The binder, an antibody Fv, covers a mostly helical surface of a DUF559 domain-containing protein, formed by the C-terminal helix and tail together with nearby helix and loop residues.

Target sequence: MTEPLPTYHTDEMPSEPERAFLTHWHQLASGYPEPLCQENGGELLFATEVGRKFRFDFAWPKLRVAVEIDGGQWKSKGGRHARDTDREKHNCAVSLGWYVLRYSPEMVESDPVRMIREVVSLLKRRLDE

Starting design: VH: QVQLKQSGPGLVQPSQSLSITCTVSGFSLTSYSVHWVRQSPGKGLEWLGVIYKLGIIAYNTPFTSRLSINKDNSKSQVFFKMNSLQSNDTAIYYCARLVSTRYNDSSYWGQGTLVTVSA VL: DILLTQSPVILSVSPGERVSFSCRASQSVDNNLHWYQQRTNGSPRLLIKYASTLDSGIPSRFSGSGSGTDFTLSINSVESEDIADYYCQQDFFVPFTFGAGTKLELK

The two are predicted to dock like this:
Amino acid sequence: MTEPLPTYHTDEMPSEPERAFLTHWHQLASGYPEPLCQENGGELLFATEVGRKFRFDFAWPKLRVAVEIDGGQWKSKGGRHARDTDREKHNCAVSLGWYVLRYSPEMVESDPVRMIREVVSLLKRRLDE
Amino acid sequence: QVQLKQSGPGLVQPSQSLSITCTVSGFSLTSYSVHWVRQSPGKGLEWLGVIYKLGIIAYNTPFTSRLSINKDNSKSQVFFKMNSLQSNDTAIYYCARLVSTRYNDSSYWGQGTLVTVSA
Amino acid sequence: DILLTQSPVILSVSPGERVSFSCRASQSVDNNLHWYQQRTNGSPRLLIKYASTLDSGIPSRFSGSGSGTDFTLSINSVESEDIADYYCQQDFFVPFTFGAGTKLELK
């Protein structure tokens, strides 16, 4: 028996690109499984088994698919340490068997259809294979 | 070798429930999803829902409140139950393994179950 | 939901003629468009998968083309056994959807 992974809850609003992602998701892909995210069940804490507090913006845990909106990188002034933490997070996700798609706020804004199609294509593959 | 065989009767009274069992052979329900599709003169071919190999279920929106799909992997059986049938639910109901993202996959359909909802 | 519009509703041709069936999607479905044949009293039979790939055991006179929103099924020399209804189906978006079909009949 496998315990469900925990989720992170906050009163903060999601970033505008995260809200935009979910809006596009509902417009274009609503028939697919809903992701765990801040506005739906909380953000998945995917790395608790290895003692880390890393989260995905959007996750489909049964499919081991996640989406990250990378807006925090260019809002952060943490320099080298912040970039290394992002690399550690990504490497951790890969080591735990996750398929992760990453999008910048610019990608969410400029070509949301392409973004959603890429996510749908990955979900479809995971659902079928 | 791949076969989907459907149980079931044809006549259902209004407001009653429909139950169909789809027994599969030649493949495992842990490896492939099974879909349900109906065909009627009024609406043609209409996708009703799916149970994916991992047990995730999706229903077509109009049926969400009255359709239930389940499976038993060890018995190679998929169960379809629809409640509150009305005359416009008269159709041939199919279970099917549809084309997937797997390399060189194909489509396999059950023989169909004619369901007539009496007036 | 993705609407698949098939045209024409009926094709009447003589044996040996080339025919084409049209299917247009209301939004792009990439190549996630499949073609089925259904004979009277039969279950649907897959002909073409992923817009252009011939399913195993299907005669080579059948072919498919297109991507995105505009798809074509062709039979380059119709035979009497090809009398049937033909449907397109998309599986990129959920719910999956089918076109209303095109009936092929012989003159």

Numbering runs sequentially along each chain. All structures and outcomes here are computed rather than measured, so real binding may differ. The starting design is the first baseline.

## Candidate 1

With heavy-chain L to I at position 54 and light-chain F to K at position 96, is predicted binding stronger or weaker?

Result: Weaker. Heavy-chain I54 rests against target L63, which the leucine only grazed. Light-chain F96 brushed target K124, but K96 finds no lasting partner, and light-chain D91 loses its backbone hydrogen bond to K124. A positive charge so near that lysine may be unwelcome.

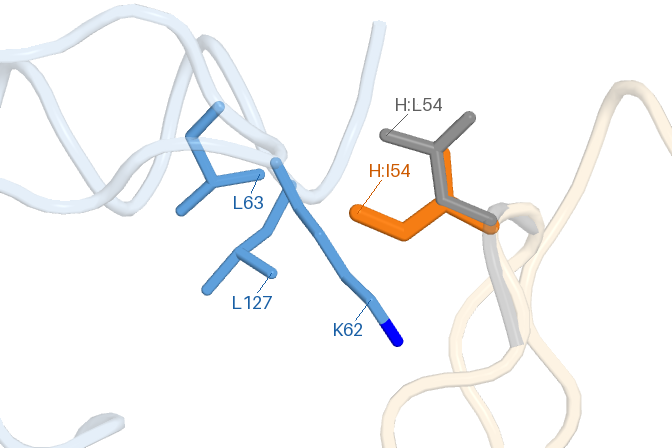
Heavy-chain L to I at position 54 near target K62, L63 and L127, with old side chains gray, new ones orange and target residues blue in all close-ups. Each close-up shows one of several predicted models, with close polar atoms joined by dashes; the text goes by what most predictions agree on, which may be fewer bonds.

## Candidate 2

Would heavy-chain S to D at position 33 and T to S at position 101 help or hurt the modelled interaction?

Result: Hurt, badly. No reliable complex emerges. Heavy-chain T101 lay against target K124, R125 and D128 and hydrogen-bonded to D128 and E129. Serine lacks its methyl group, while heavy-chain D33 brings charge near the nonpolar target L127. Either could be responsible.

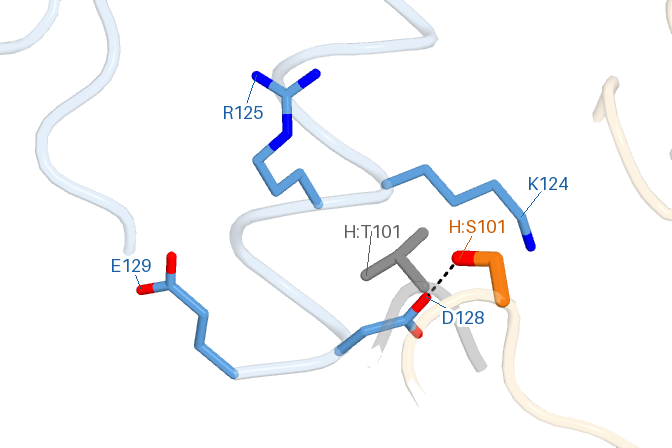
Heavy-chain T to S at position 101, with target K124, R125, D128 and E129.

## Candidate 3

Do heavy-chain S to T at position 100 and light-chain F to L at position 92 leave predicted binding unchanged?

Result: No, it rises, and this becomes the baseline. Heavy-chain T100 meets target D128 as serine did. Light-chain L92 keeps the backbone hydrogen bond to target Y32 and the contacts with R117 and V120, and adds S121. Leucine may fit the helix face better than a flat ring, though the replacements cannot be credited separately.

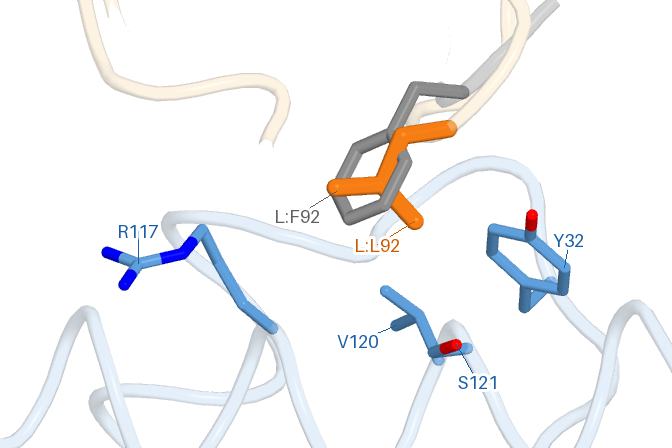
Light-chain F to L at position 92, with target Y32, R117, V120 and S121.

## Candidate 4

Where does heavy-chain Y to N at position 52, with light-chain Q to M at position 27 and D to S at position 91, stand in predicted binding?

Result: Far behind the baseline. The antibody cannot be placed with confidence. Heavy-chain Y52 covered target L127, and light-chain D91 formed a salt bridge with target K124. Losing the ring or the charge seems likelier to matter than losing light-chain Q27, which only skimmed target L28.

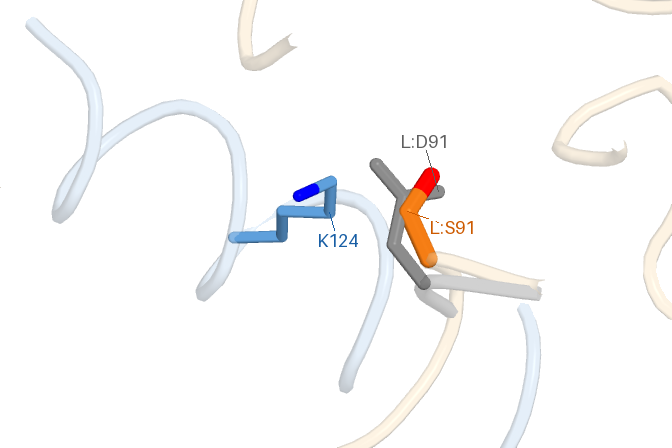
Light-chain D to S at position 91, laid onto the earlier design's pose beside target K124.

## Candidate 5

What is predicted for engagement after heavy-chain K to Y at position 53, I to M at position 56 and T to N at position 100?

Result: Probably much weaker engagement, with no dependable pose. Heavy-chain K53 hydrogen-bonded to the backbone of target E129, at the acidic chain end, and tyrosine removes a plausibly useful positive charge. The other replacements, near target L127 and D128, may also contribute.

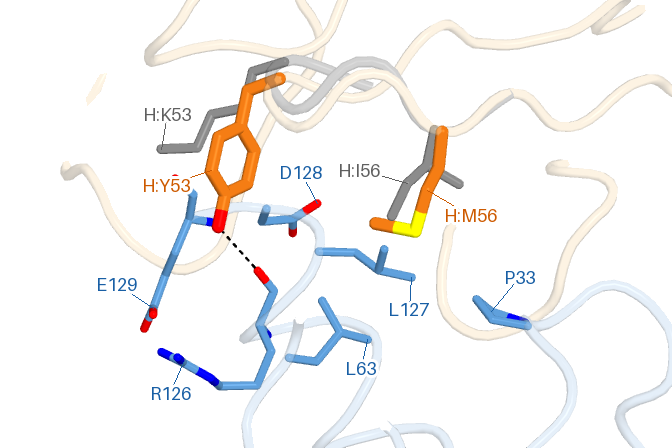
Heavy-chain K to Y at position 53 and I to M at position 56, with target P33, L63 and R126 to E129.

## Candidate 6

Is predicted binding stronger or weaker with heavy-chain T to Y at position 101 and light-chain Q to Y at position 27?

Result: Weaker. Light-chain Y27 gains contact with target L28 and V113. Heavy-chain Y101 still touches target K124 and R125 but loses D128, backbone hydrogen bond included, and light-chain D91 loses its backbone bond to K124. The ring may be too bulky for threonine's place.

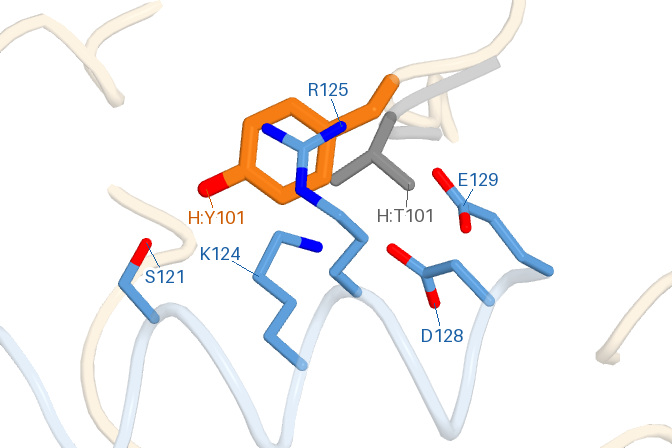
Heavy-chain T to Y at position 101, with target S121, K124, R125, D128 and E129.

## Candidate 7

Would heavy-chain T to K at position 101 and light-chain D to E at position 30 help or hurt the modelled interaction?

Result: Hurt. Light-chain E30 preserves the salt bridge to target R117 and lies closer against it. Heavy-chain K101 holds none of threonine's contacts, perhaps repelled by target K124 and R125. With candidates 2 and 6, this suggests the site suits threonine's compact, branched shape.

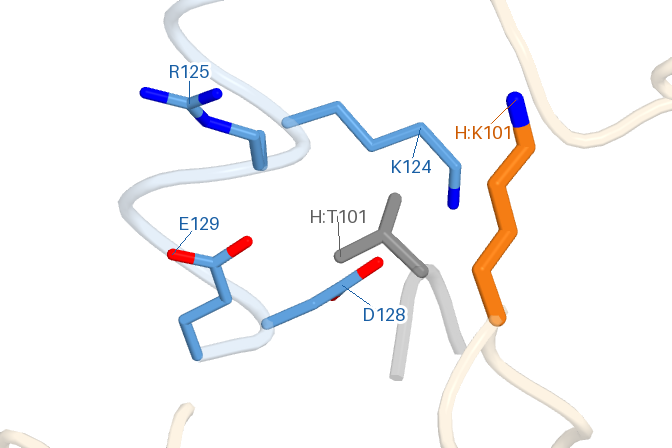
Heavy-chain T to K at position 101, with target K124, R125, D128 and E129.

## Candidate 8

Do heavy-chain Y to H at position 52 and K to L at position 53 leave predicted binding unchanged?

Result: No, it falls sharply, and the pose becomes uncertain. Histidine offers less nonpolar surface to target L127, and leucine's side chain cannot hydrogen-bond to target E129. Either loss might loosen the hold on the tail.

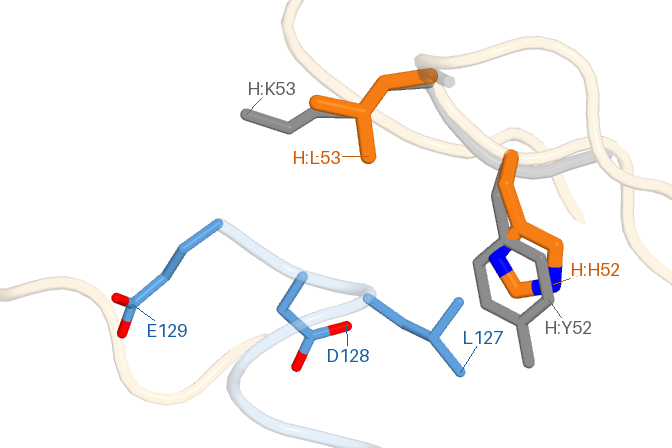
Heavy-chain Y to H at position 52 and K to L at position 53, laid onto the earlier design's pose beside target L127, D128 and E129.

## Candidate 9

How do heavy-chain K to L at position 53 and T to S at position 100 compare with the baseline in predicted binding?

Result: Far behind, again without a trustworthy complex. Heavy-chain S100 sat against target D128 in the starting design, so suspicion falls mainly on losing lysine's charge and its hydrogen bond to target E129.

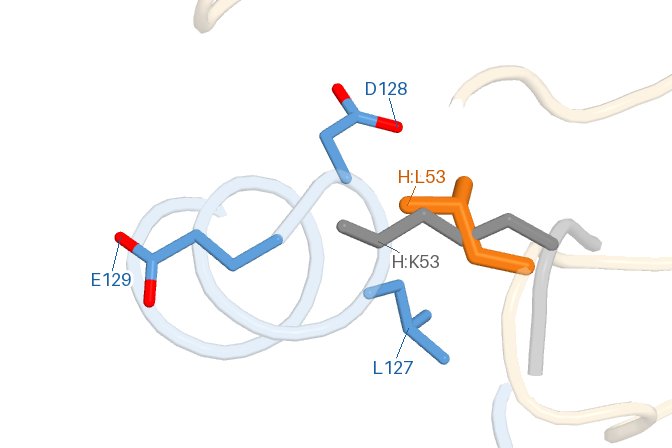
Heavy-chain K to L at position 53, with target L127, D128 and E129.

## Candidate 10

What is predicted for engagement after heavy-chain L to I at position 54 and light-chain D to E at position 30?

Result: Probably weaker engagement. Heavy-chain 54 stays at the fringe, near target L63, and light-chain E30 retains the salt bridge to target R117. The contacts do not explain the decline.

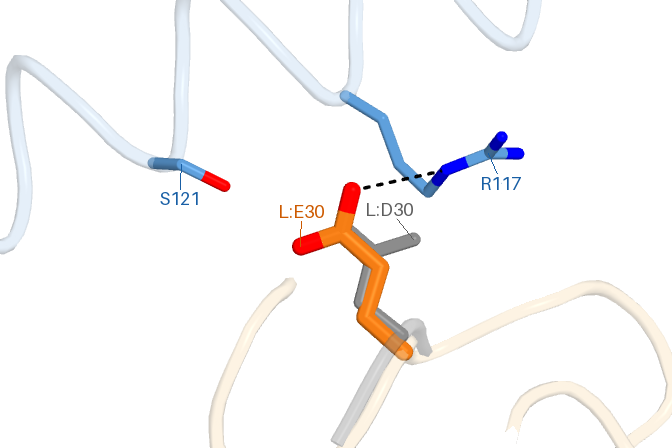
Light-chain D to E at position 30, with target R117 and S121.

## Candidate 11

With heavy-chain T to H at position 100, and light-chain N to Y at position 32 and F to W at position 93, is predicted binding stronger or weaker?

Result: Weaker. Heavy-chain H100 still meets target D128, light-chain Y32 hydrogen-bonds to target S121 and leans on K124, and light-chain W93 adds target I116 and V120. The contacts leave the loss unexplained, and show that a larger interface need not fare better.

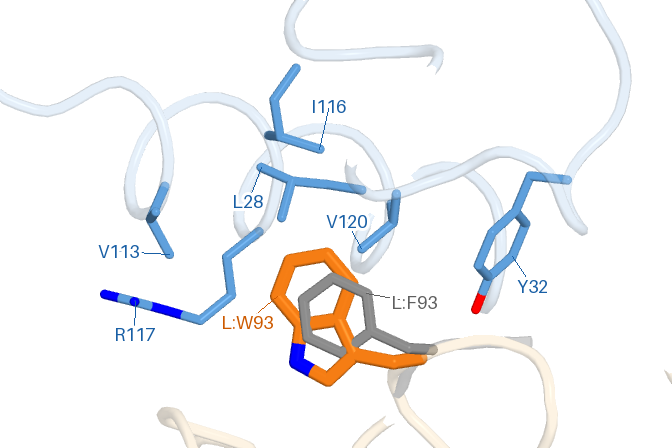
Light-chain F to W at position 93, with target L28, Y32, V113, I116, R117 and V120.

## Candidate 12

Would heavy-chain K to R at position 53 and N to G at position 104, with light-chain S to L at position 28, help or hurt the modelled interaction?

Result: Help, and this becomes the baseline. Where lysine bonded only to target E129, heavy-chain R53 hydrogen-bonds to the backbone of R126, L127, D128 and E129. Its guanidinium group suits the carbonyls exposed at a helix end. Light-chain 28 touches target R117 before and after, and heavy-chain 104 has no steady partner either way. Arginine is the likeliest contributor, though it is not tested alone.

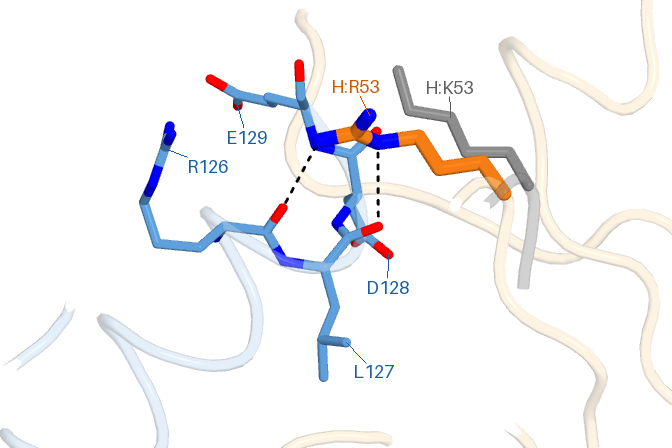
Heavy-chain K to R at position 53, with target R126 to E129.

## Candidate 13

Do heavy-chain I to D at position 56 and light-chain D to L at position 91 leave predicted binding unchanged?

Result: No, it drops steeply. Heavy-chain D56 turns a contact with target K62 into a salt bridge, but light-chain L91 gives up the one to target K124. Heavy-chain T101 also loses K124 and its backbone bond to target D128. The central charge pair may matter more than one at the rim.

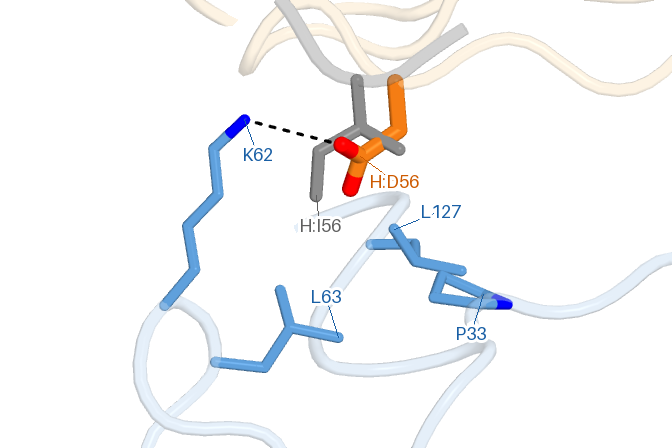
Heavy-chain I to D at position 56, with target P33, K62, L63 and L127.

## Candidate 14

Where do light-chain L to I at position 92 and F to S at position 93 stand in predicted binding?

Result: Behind the baseline. Light-chain I92 keeps target Y32 and R117 but loses V120 and S121. Light-chain S93 hardly reaches target L28 and no longer meets R117. Thinner nonpolar cover plausibly explains the decline.

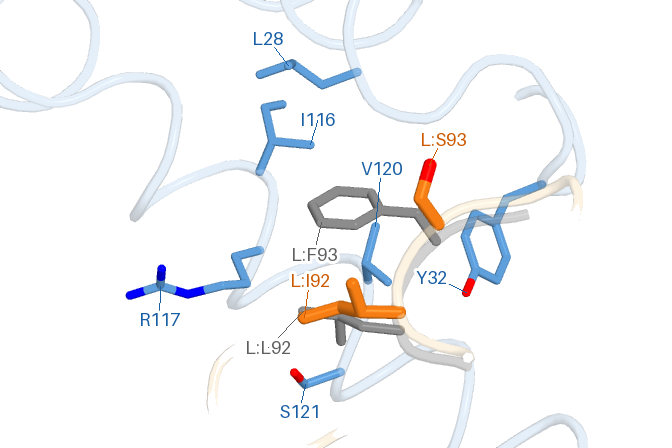
Light-chain L to I at position 92 and F to S at position 93, with target L28, Y32, I116, R117, V120 and S121.

## The overall best

Candidate 12, which carries forward the replacements of candidate 3, is predicted to bind far better than the starting design.

Final design: VH: QVQLKQSGPGLVQPSQSLSITCTVSGFSLTSYSVHWVRQSPGKGLEWLGVIYRLGIIAYNTPFTSRLSINKDNSKSQVFFKMNSLQSNDTAIYYCARLVTTRYGDSSYWGQGTLVTVSA VL: DILLTQSPVILSVSPGERVSFSCRASQLVDNNLHWYQQRTNGSPRLLIKYASTLDSGIPSRFSGSGSGTDFTLSINSVESEDIADYYCQQDLFVPFTFGAGTKLELK

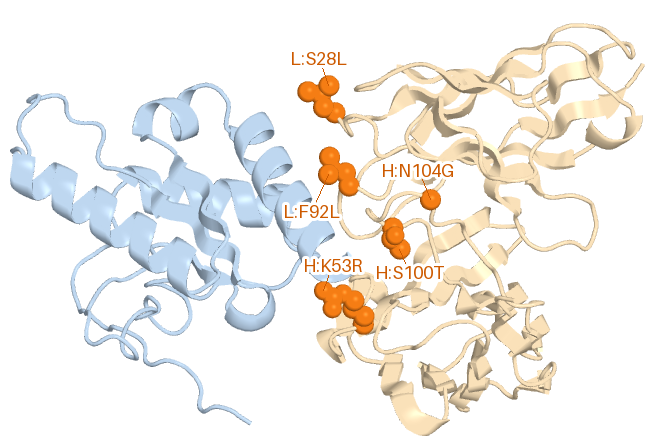
The final complex, with the target pale blue, the binder pale orange and side chains that differ from the start as orange spheres.

## What the target wants

At the target's tail, the predictions favor a positive hydrogen-bond donor at heavy-chain 53, arginine in the best design, and tyrosine at heavy-chain 52 over target L127. Threonines at heavy-chain 100 and 101 sit against target D128, whose backbone bonds to heavy-chain R102.

Along the helix, they favor aspartates at light-chain 30 and 91, paired with target R117 and K124. Light-chain L92, F93 and V94 provide nonpolar cover from target V120 across to L28 and Y32.

They disfavor uncharged residues at heavy-chain 53 or light-chain 91, replacing heavy-chain Y52 or T101, shrinking light-chain F93, and adding bulk merely to gain contact. Because every candidate combines replacements, each preference remains an inference.